# A helical minibinder on the strand face of eIF5A

The binder covered a patch of eukaryotic translation initiation factor 5A (eIF5A) built mostly from β-strands, where hydrophobic side chains lay beside acidic ones and the end of a helix formed one rim. The structures and binding effects described here all came from computation, and none was measured.

Target sequence: MEEYDNEAKHESGSKTYPVQCSSLRKNGHVMLKNRPCKIMEMSTSKTGKHGHAKVHLVGIDIFTNKKYEDLCPSTHNIDVPNISRSDYTLVDIEDNFASLMDDAGNIRSDLKIPDNEVGAKIKQDFENNVEVILSVLAACGEECIISAKPSAN

Starting binder, 69 residues: METPQERRIFYLIENADGMSRRAIAEQVAAELGIDIEEAKRLVRALLIVRRQGKEALREILEMFQRRRQ

In silico complex, binder last:
Amino acid sequence: MEEYDNEAKHESGSKTYPVQCSSLRKNGHVMLKNRPCKIMEMSTSKTGKHGHAKVHLVGIDIFTNKKYEDLCPSTHNIDVPNISRSDYTLVDIEDNFASLMDDAGNIRSDLKIPDNEVGAKIKQDFENNVEVILSVLAACGEECIISAKPSAN
Amino acid sequence: METPQERRIFYLIENADGMSRRAIAEQVAAELGIDIEEAKRLVRALLIVRRQGKEALREILEMFQRRRQ
Repeated sequence: MEEYDNEAKHESGSKTYPVQCSSLRKNGHVMLKNRPCKIMEMSTSKTGKHGHAKVHLVGIDIFTNKKYEDLCPSTHNIDVPNISRSDYTLVDIEDNFASLMDDAGNIRSDLKIPDNEVGAKIKQDFENNVEVILSVLAACGEECIISAKPSAN
Repeated sequence: METPQERRIFYLIENADGMSRRAIAEQVAAELGIDIEEAKRLVRALLIVRRQGKEALREILEMFQRRRQ
């Protein structure tokens, strides 16, 4: 039956897992053309008699923002990325890199501030001495800052 | 174990209320022998750590010192 231990199936050995295509939802995630994508649009159509439905998926790559599309029979499996999300306190910005502190007090400085509206807001808030919590999304061996919010304090 | 220099810096950070960030940064710059702009950034980072209640003051100081060299 299930003989998996944490090492055999957990993040270290698997970047994706299969789901039935009909279980996908808008704003969820799916692998399209081997890229981790956020689902932006979904539509279902029936083809032929007896309802051989297909799902049309439109997604954007969560790291590159490139648009991808695919068709998947609704009962077929399709891979979904294992995604992790971590929050960090922003402590410094230098040369467009963020220095981020986790809950244990560990610091990392390897992520760039995104070149978009989120990144512009982060820089503005940081310059105005607003304490900012950043969310970092990791999938398929890549990481990026995806959002920010003011600290509750 | 904190060095005496670390203790003096962290004391300034813990007693920052009522002091301007510029005034704190000038004292930190003198203590560490660094320019005022680097001291301002360090003080900002240390104040964030203090406000968040994290045990990371030395980690921040070490990060800035590594950047200098």

In the starting model, binder helices 3 and 4 lay across the target's Val91, Met101 and Ile107. The binder's Arg41 and Arg67 each formed salt bridges with the target's Asp92 and Glu94, while its Arg44 and Ile48 rested against the target's Phe126. Throughout, residues numbered up to 69 are the binder's and higher numbers are the target's. Each mutant was compared with the parent sequence, meaning the best design up to that point.

## The Phe126 rim and the acidic strand

With R44Y+E59G+R67S, the predicted association with the target deteriorated sharply. Arg44 had leaned on Phe126, Glu59 had grazed Gly105 and Ile107, and Arg67 had paired with both acids and hydrogen-bonded to Ser99. The mutant could not be placed reliably on the target. Removing two positive charges near an acidic surface was a plausible cause, though the three substitutions could not be separated.

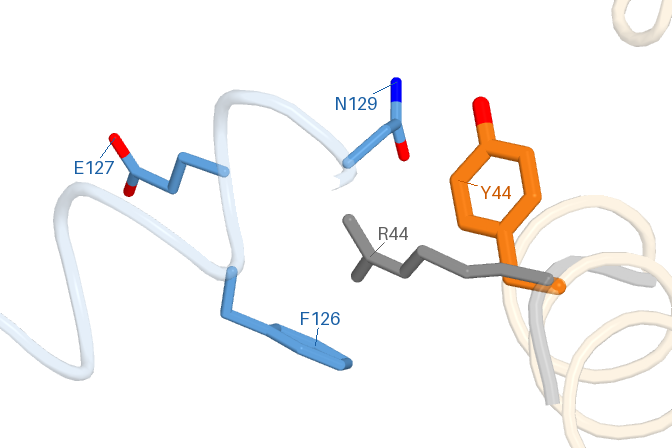
R44Y on the parent pose near target Phe126, Glu127 and Asn129, with the old side chain gray, the new one orange and target residues blue. Here and below, any dashes link polar atoms that lie close in one sampled model; a bond that most other predictions lack is treated as absent in the text.

Once I48A+F64Y was introduced, the design became a weaker binder in the prediction. Ile48 had packed against Val91 and Phe126, whereas alanine only skimmed Thr89, Leu90 and Glu131. Tyr64 gained a hydrogen bond to Asp92, and Arg41 traded its Glu94 contacts for a bond to the Ile93 backbone. The new polar contacts probably could not make up for the lost hydrophobic bulk and salt bridge.

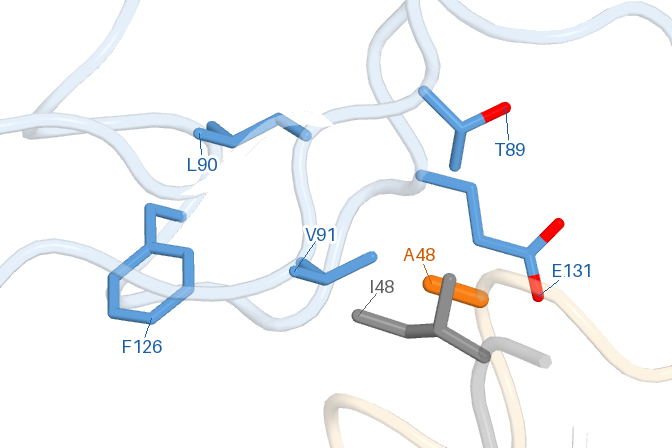
I48A beside target Thr89, Leu90, Val91, Phe126 and Glu131.

When the binder took on R21Y+R41H, its modelled engagement was severely impaired. Arg21, on helix 2, had hydrogen-bonded to Asn129, and Arg41 had bridged Asp92 and Glu94. No dependable pose emerged. Histidine is shorter than arginine and mostly neutral, so it was probably a poor partner for two carboxylates.

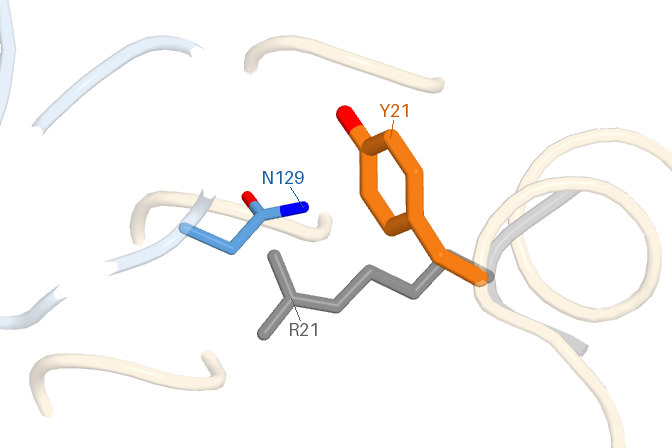
R21Y on the parent pose beside target Asn129.

## Around the hydrophobic center

With R51N+L57M, the binder's computed hold on the target tightened, and this mutant became the parent sequence. Asn51 gave up the salt bridge that Arg51 had made with Glu131, and position 57 had no lasting target contact as either leucine or methionine. Arg44, however, gained a hydrogen bond to the Phe126 backbone. The substituted residues' own contacts did not explain the gain, but the Glu131 bridge appeared dispensable.

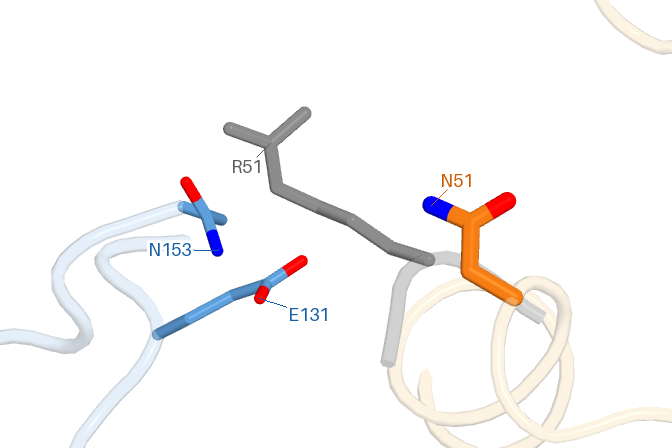
R51N near target Glu131 and Asn153.

For R41S+M63W, binding was expected to decrease relative to the new parent. Tryptophan kept the methionine's contacts with Ser99 and Ile107 and added Val91 and Asp92, but Ser41 no longer reached either acid. The Arg44 backbone bond also disappeared, as did the packing of Ala56 on Met101. A larger hydrophobic footprint apparently did not compensate for these losses.

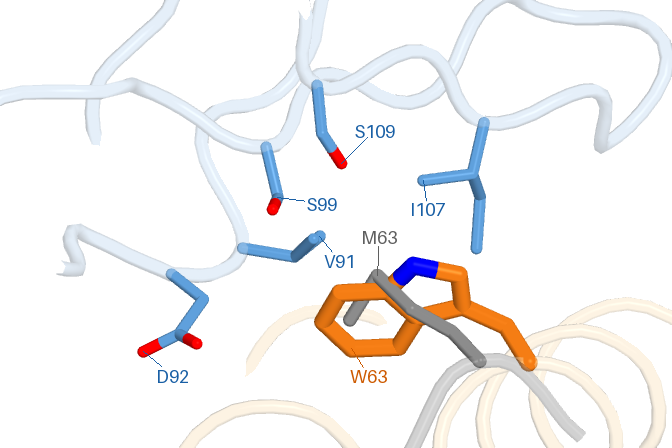
M63W among target Val91, Asp92, Ser99, Ile107 and Ser109.

With R22E+Q52A, the predicted association improved, and both substitutions were carried forward. Position 22 stayed clear of the target. Gln52 had brushed Thr89, Met101, Asp102 and Asp103, while alanine lightly touched Met101 and Gly105. Around them, Val49 settled on Val91, Phe64 met Asp92 and Arg41 bonded to the Ile93 backbone, although a few other packing contacts lapsed. The smaller residue at 52 may have let the helices seat better.

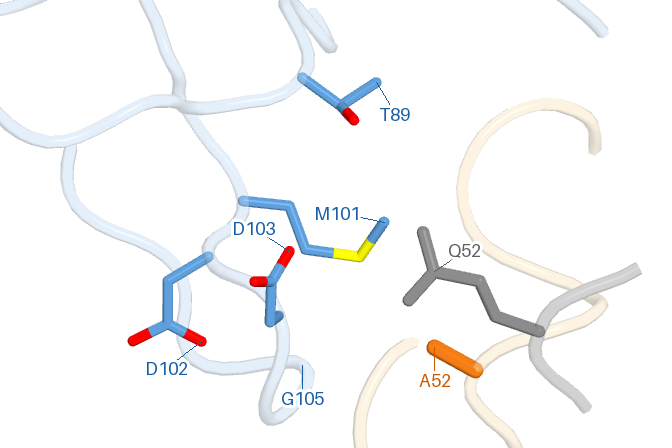
Q52A facing target Thr89, Met101, Asp102, Asp103 and Gly105.

Once R44I+A52V was introduced, the model described a much weaker binder. Val52 packed on Met101 and Arg67 regained bonds to Glu94 and Ser99, but Ile44 lost both the packing and the backbone hydrogen bond at Phe126, barely reaching Asn129. Arg41 also let go of Ile93. A short, branched side chain at 44 may have been unable to span the gap to the rim.

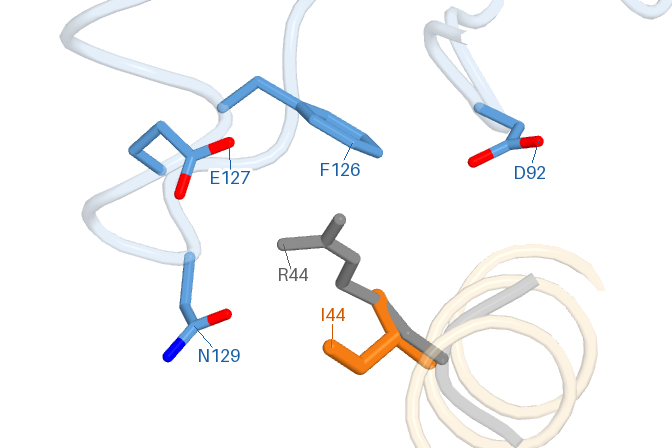
R44I near target Asp92, Phe126, Glu127 and Asn129.

## The two flanks of the patch

When the binder took on A56V+R67H, its engagement was predicted to be preserved, and the parent was retained. Valine packed on Gly105 and Ile107, where alanine had only grazed Gly105. His67 replaced the Asp92 salt bridge with a hydrogen bond to Glu94, and Arg21 returned to Asn129. Either position 67 could manage with a neutral hydrogen-bonding residue, or the other gains offset its cost.

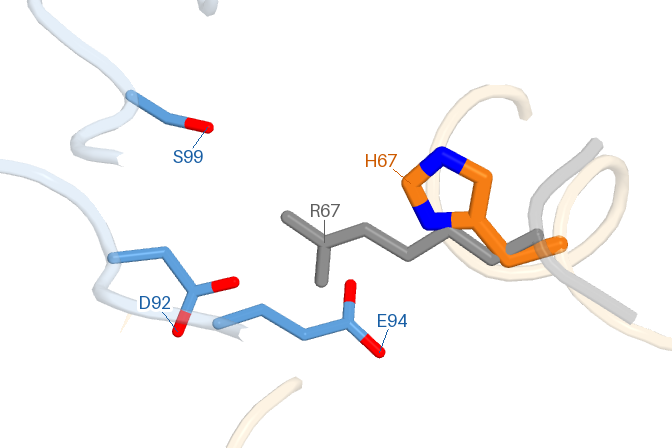
R67H beside target Asp92, Glu94 and Ser99.

With R44W+E59I, the computed hold was essentially unchanged, so the parent again stayed. Trp44 lost the backbone hydrogen bond but spread across Phe126, Asn129, Val130 and Glu131, while Ile48 shifted from Val91 to Glu131. Ile59 packed on Ile107, as glutamate had. Broad contact from the indole ring seemed able to stand in for the arginine.

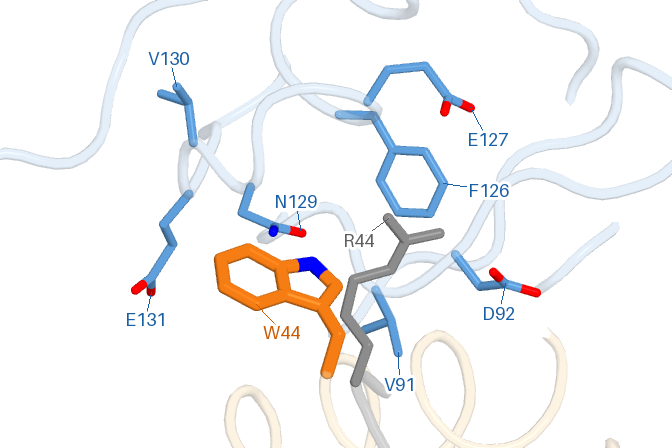
R44W against target Phe126, Asn129, Val130 and Glu131.

For R41V+F64N, binding was expected to fall far below that of the parent. Arg41 had held Asp92, Glu94 and the Ile93 backbone, and Phe64 had packed against Asp92. The modelled complex was too uncertain to assign new contacts. Valine offers neither charge nor a side-chain hydrogen-bond donor, which fitted the earlier results with histidine and serine at 41.

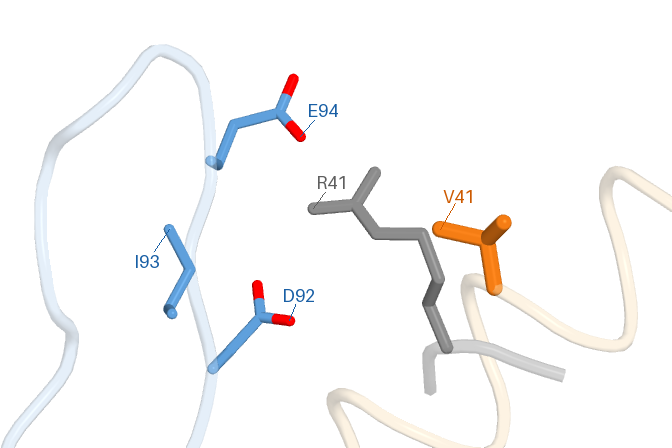
R41V on the parent pose beside target Asp92, Ile93 and Glu94.

With E59A+I60F+R67Y, the predicted association deteriorated greatly. Phe60 touched the same Val91 and Ile107 as isoleucine had, but Ala59 lost Ile107 and Tyr67 left both acids. Met63 also came off Ser99, and Phe64 off Asp92. Helix 4 thus lost much of its grip, perhaps partly because the ring at 60 propped it away from the strands.

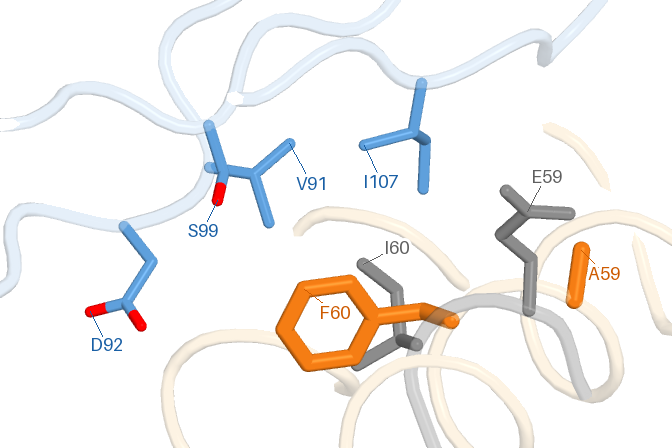
I60F and E59A near target Val91, Asp92, Ser99 and Ile107.

Once R21E+R44Y+E59L was introduced, the design became a far weaker binder by computation. Tyr44 packed on Phe126 and Asn129 without the arginine's backbone bond, and Leu59 did not keep the Ile107 contact. Glu21 just reached Asn129, where Arg21 had made no lasting contact in this parent. Since tryptophan had been tolerated without that bond, tyrosine's smaller footprint or the added negative charge may have mattered.

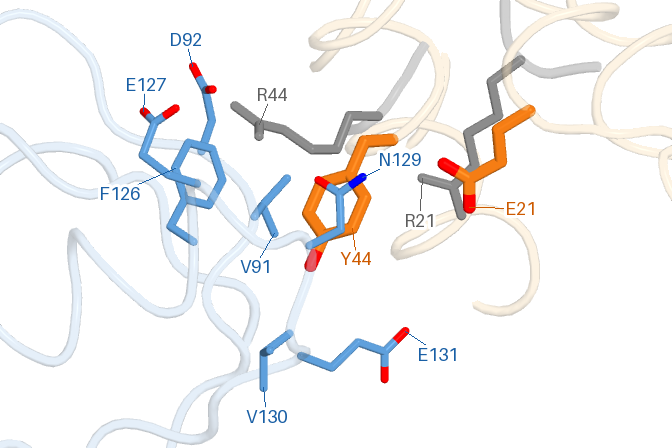
R44Y and R21E near target Phe126, Glu127, Asn129 and Glu131.

When the binder took on A45L+R67L, its modelled engagement was badly impaired. Ala45 had sat just within reach of Val91, and Arg67 had paired with Asp92 and lain against Glu94. No credible arrangement of the complex was found. Leucine might have crowded Val91 at 45, and at 67 it offered the acids no polar partner.

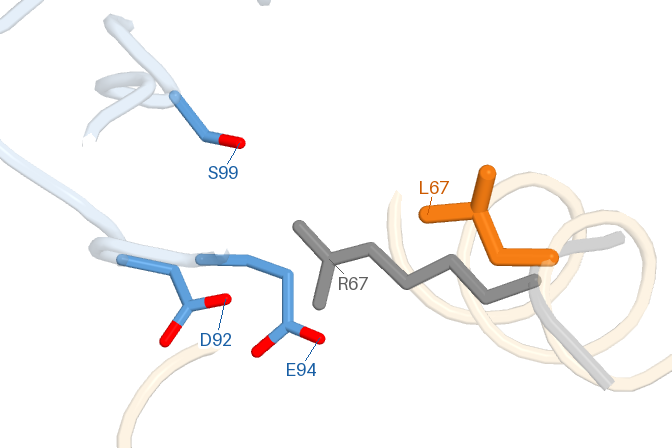
R67L on the parent pose beside target Asp92, Glu94 and Ser99.

With I48A+F64Y, now made on the current parent, the predicted hold loosened drastically. Here Ile48 had packed on Val91 and Phe64 on Asp92, and the mutant had no trustworthy pose. The pair was therefore unfavorable in two backgrounds, although neither substitution was tested alone.

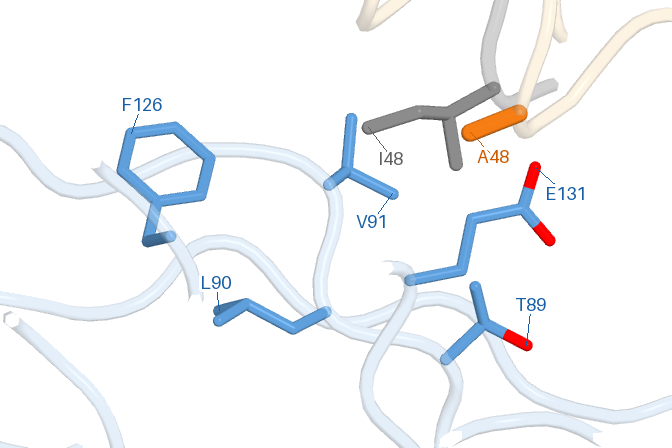
I48A near target Thr89, Leu90, Val91, Phe126 and Glu131.

## Backbone edges and neighboring side chains

For D35P+R41K+E59Q, binding was expected to increase, and the mutant became the parent sequence. Lys41 kept both salt bridges and the Ile93 backbone bond, suggesting that a positive charge on a long side chain was what this site needed. Gln59 still packed on Ile107 and added hydrogen bonds to the backbone of Gly105 and Ile107. Its amide, unlike a carboxylate, can donate as well as accept, making it a plausible but unproven source of the gain. Position 35 lay in a loop without target contact, and Phe64 lost its packing on Asp92.

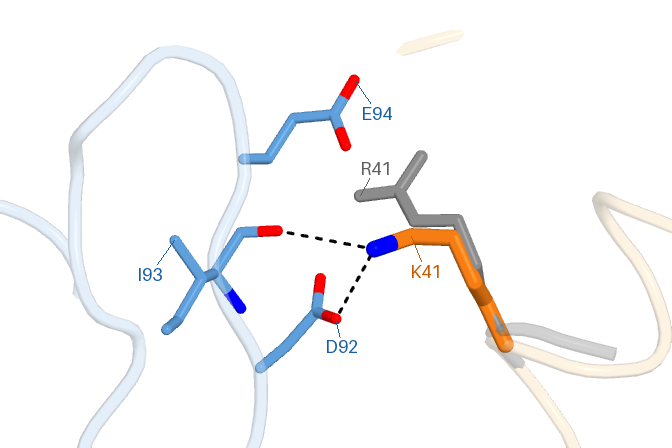
R41K beside target Asp92, Ile93 and Glu94.

With A52Y+I60F+R67F, the computed association deteriorated steeply. Tyr52 extended from Met101 to Asp103 and Gly105, and Phe60 from Ile107 to Val91 and Asp92. Phe67 still lay on Glu94 but could not form the Asp92 salt bridge, and Met63 moved from Ser99 to Ile107. The extra packing apparently did not repay the lost charge pair, and it brought aromatic rings up against acidic groups.

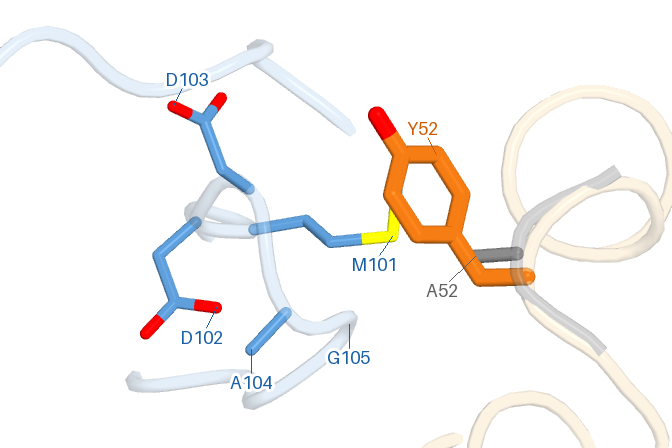
A52Y near target Met101, Asp102, Asp103, Ala104 and Gly105.

Once R44K+F64E was introduced, the prediction was for a much weaker binder, sitting in a shifted pose. Arg44 had both packed on and hydrogen-bonded to Phe126 and Asn129, whereas Lys44 paired with Asp92 instead. Glu64 lacked even the phenylalanine's light touch on Asp92, and Met63 left Ser99. Charge alone seemed insufficient at 44, though a carboxylate at 64 may also have been repelled by the acidic strand.

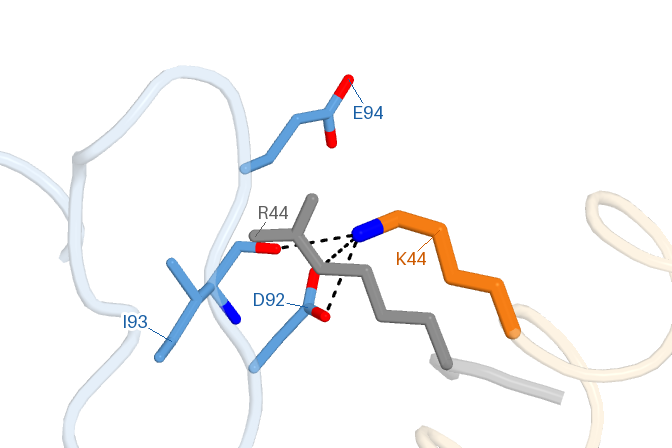
R44K near target Asp92, Ile93 and Glu94, with the parent binder superimposed on the mutant's pose.

## What the surface asked of a binder

The best design carried R22E+D35P+R41K+R51N+Q52A+L57M+E59Q. It was predicted to bind far better than the starting binder, with a confidently modelled interface.

Final sequence: METPQERRIFYLIENADGMSREAIAEQVAAELGIPIEEAKKLVRALLIVRNAGKEAMRQILEMFQRRRQ

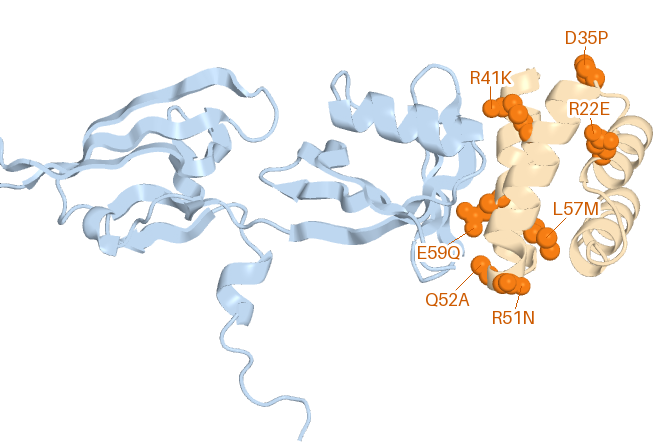
The final complex, with the target pale blue, the binder pale orange and side chains that differ from the start as orange spheres.

Every mutant combined substitutions, so preferences at single positions remained inferences. On the acidic strand, the predictions favored lysine or arginine at binder position 41, facing the target's Asp92 and Glu94, and arginine at 67, where histidine was the only alternative tolerated. At 44 they favored a side chain able to lie along Phe126 and Asn129, namely arginine, with tryptophan roughly its equal.

Over the target's Val91, Met101 and Ile107, they favored aliphatic packing from Ile48, Val49 and Ile60, with Met63 beside Ser99 and small residues at 45, 52 and 56. Glutamine at 59 suited the exposed backbone of Gly105 and Ile107.

The predictions argued against an uncharged residue at 41, hydrophobic residues at 67, shrinking Ile48, polar replacements for Phe64, and aromatic rings at 52 or 60. Added bulk often enlarged the contact surface, but the favored designs kept a compact hydrophobic center flanked by salt bridges and hydrogen bonds to the target's backbone.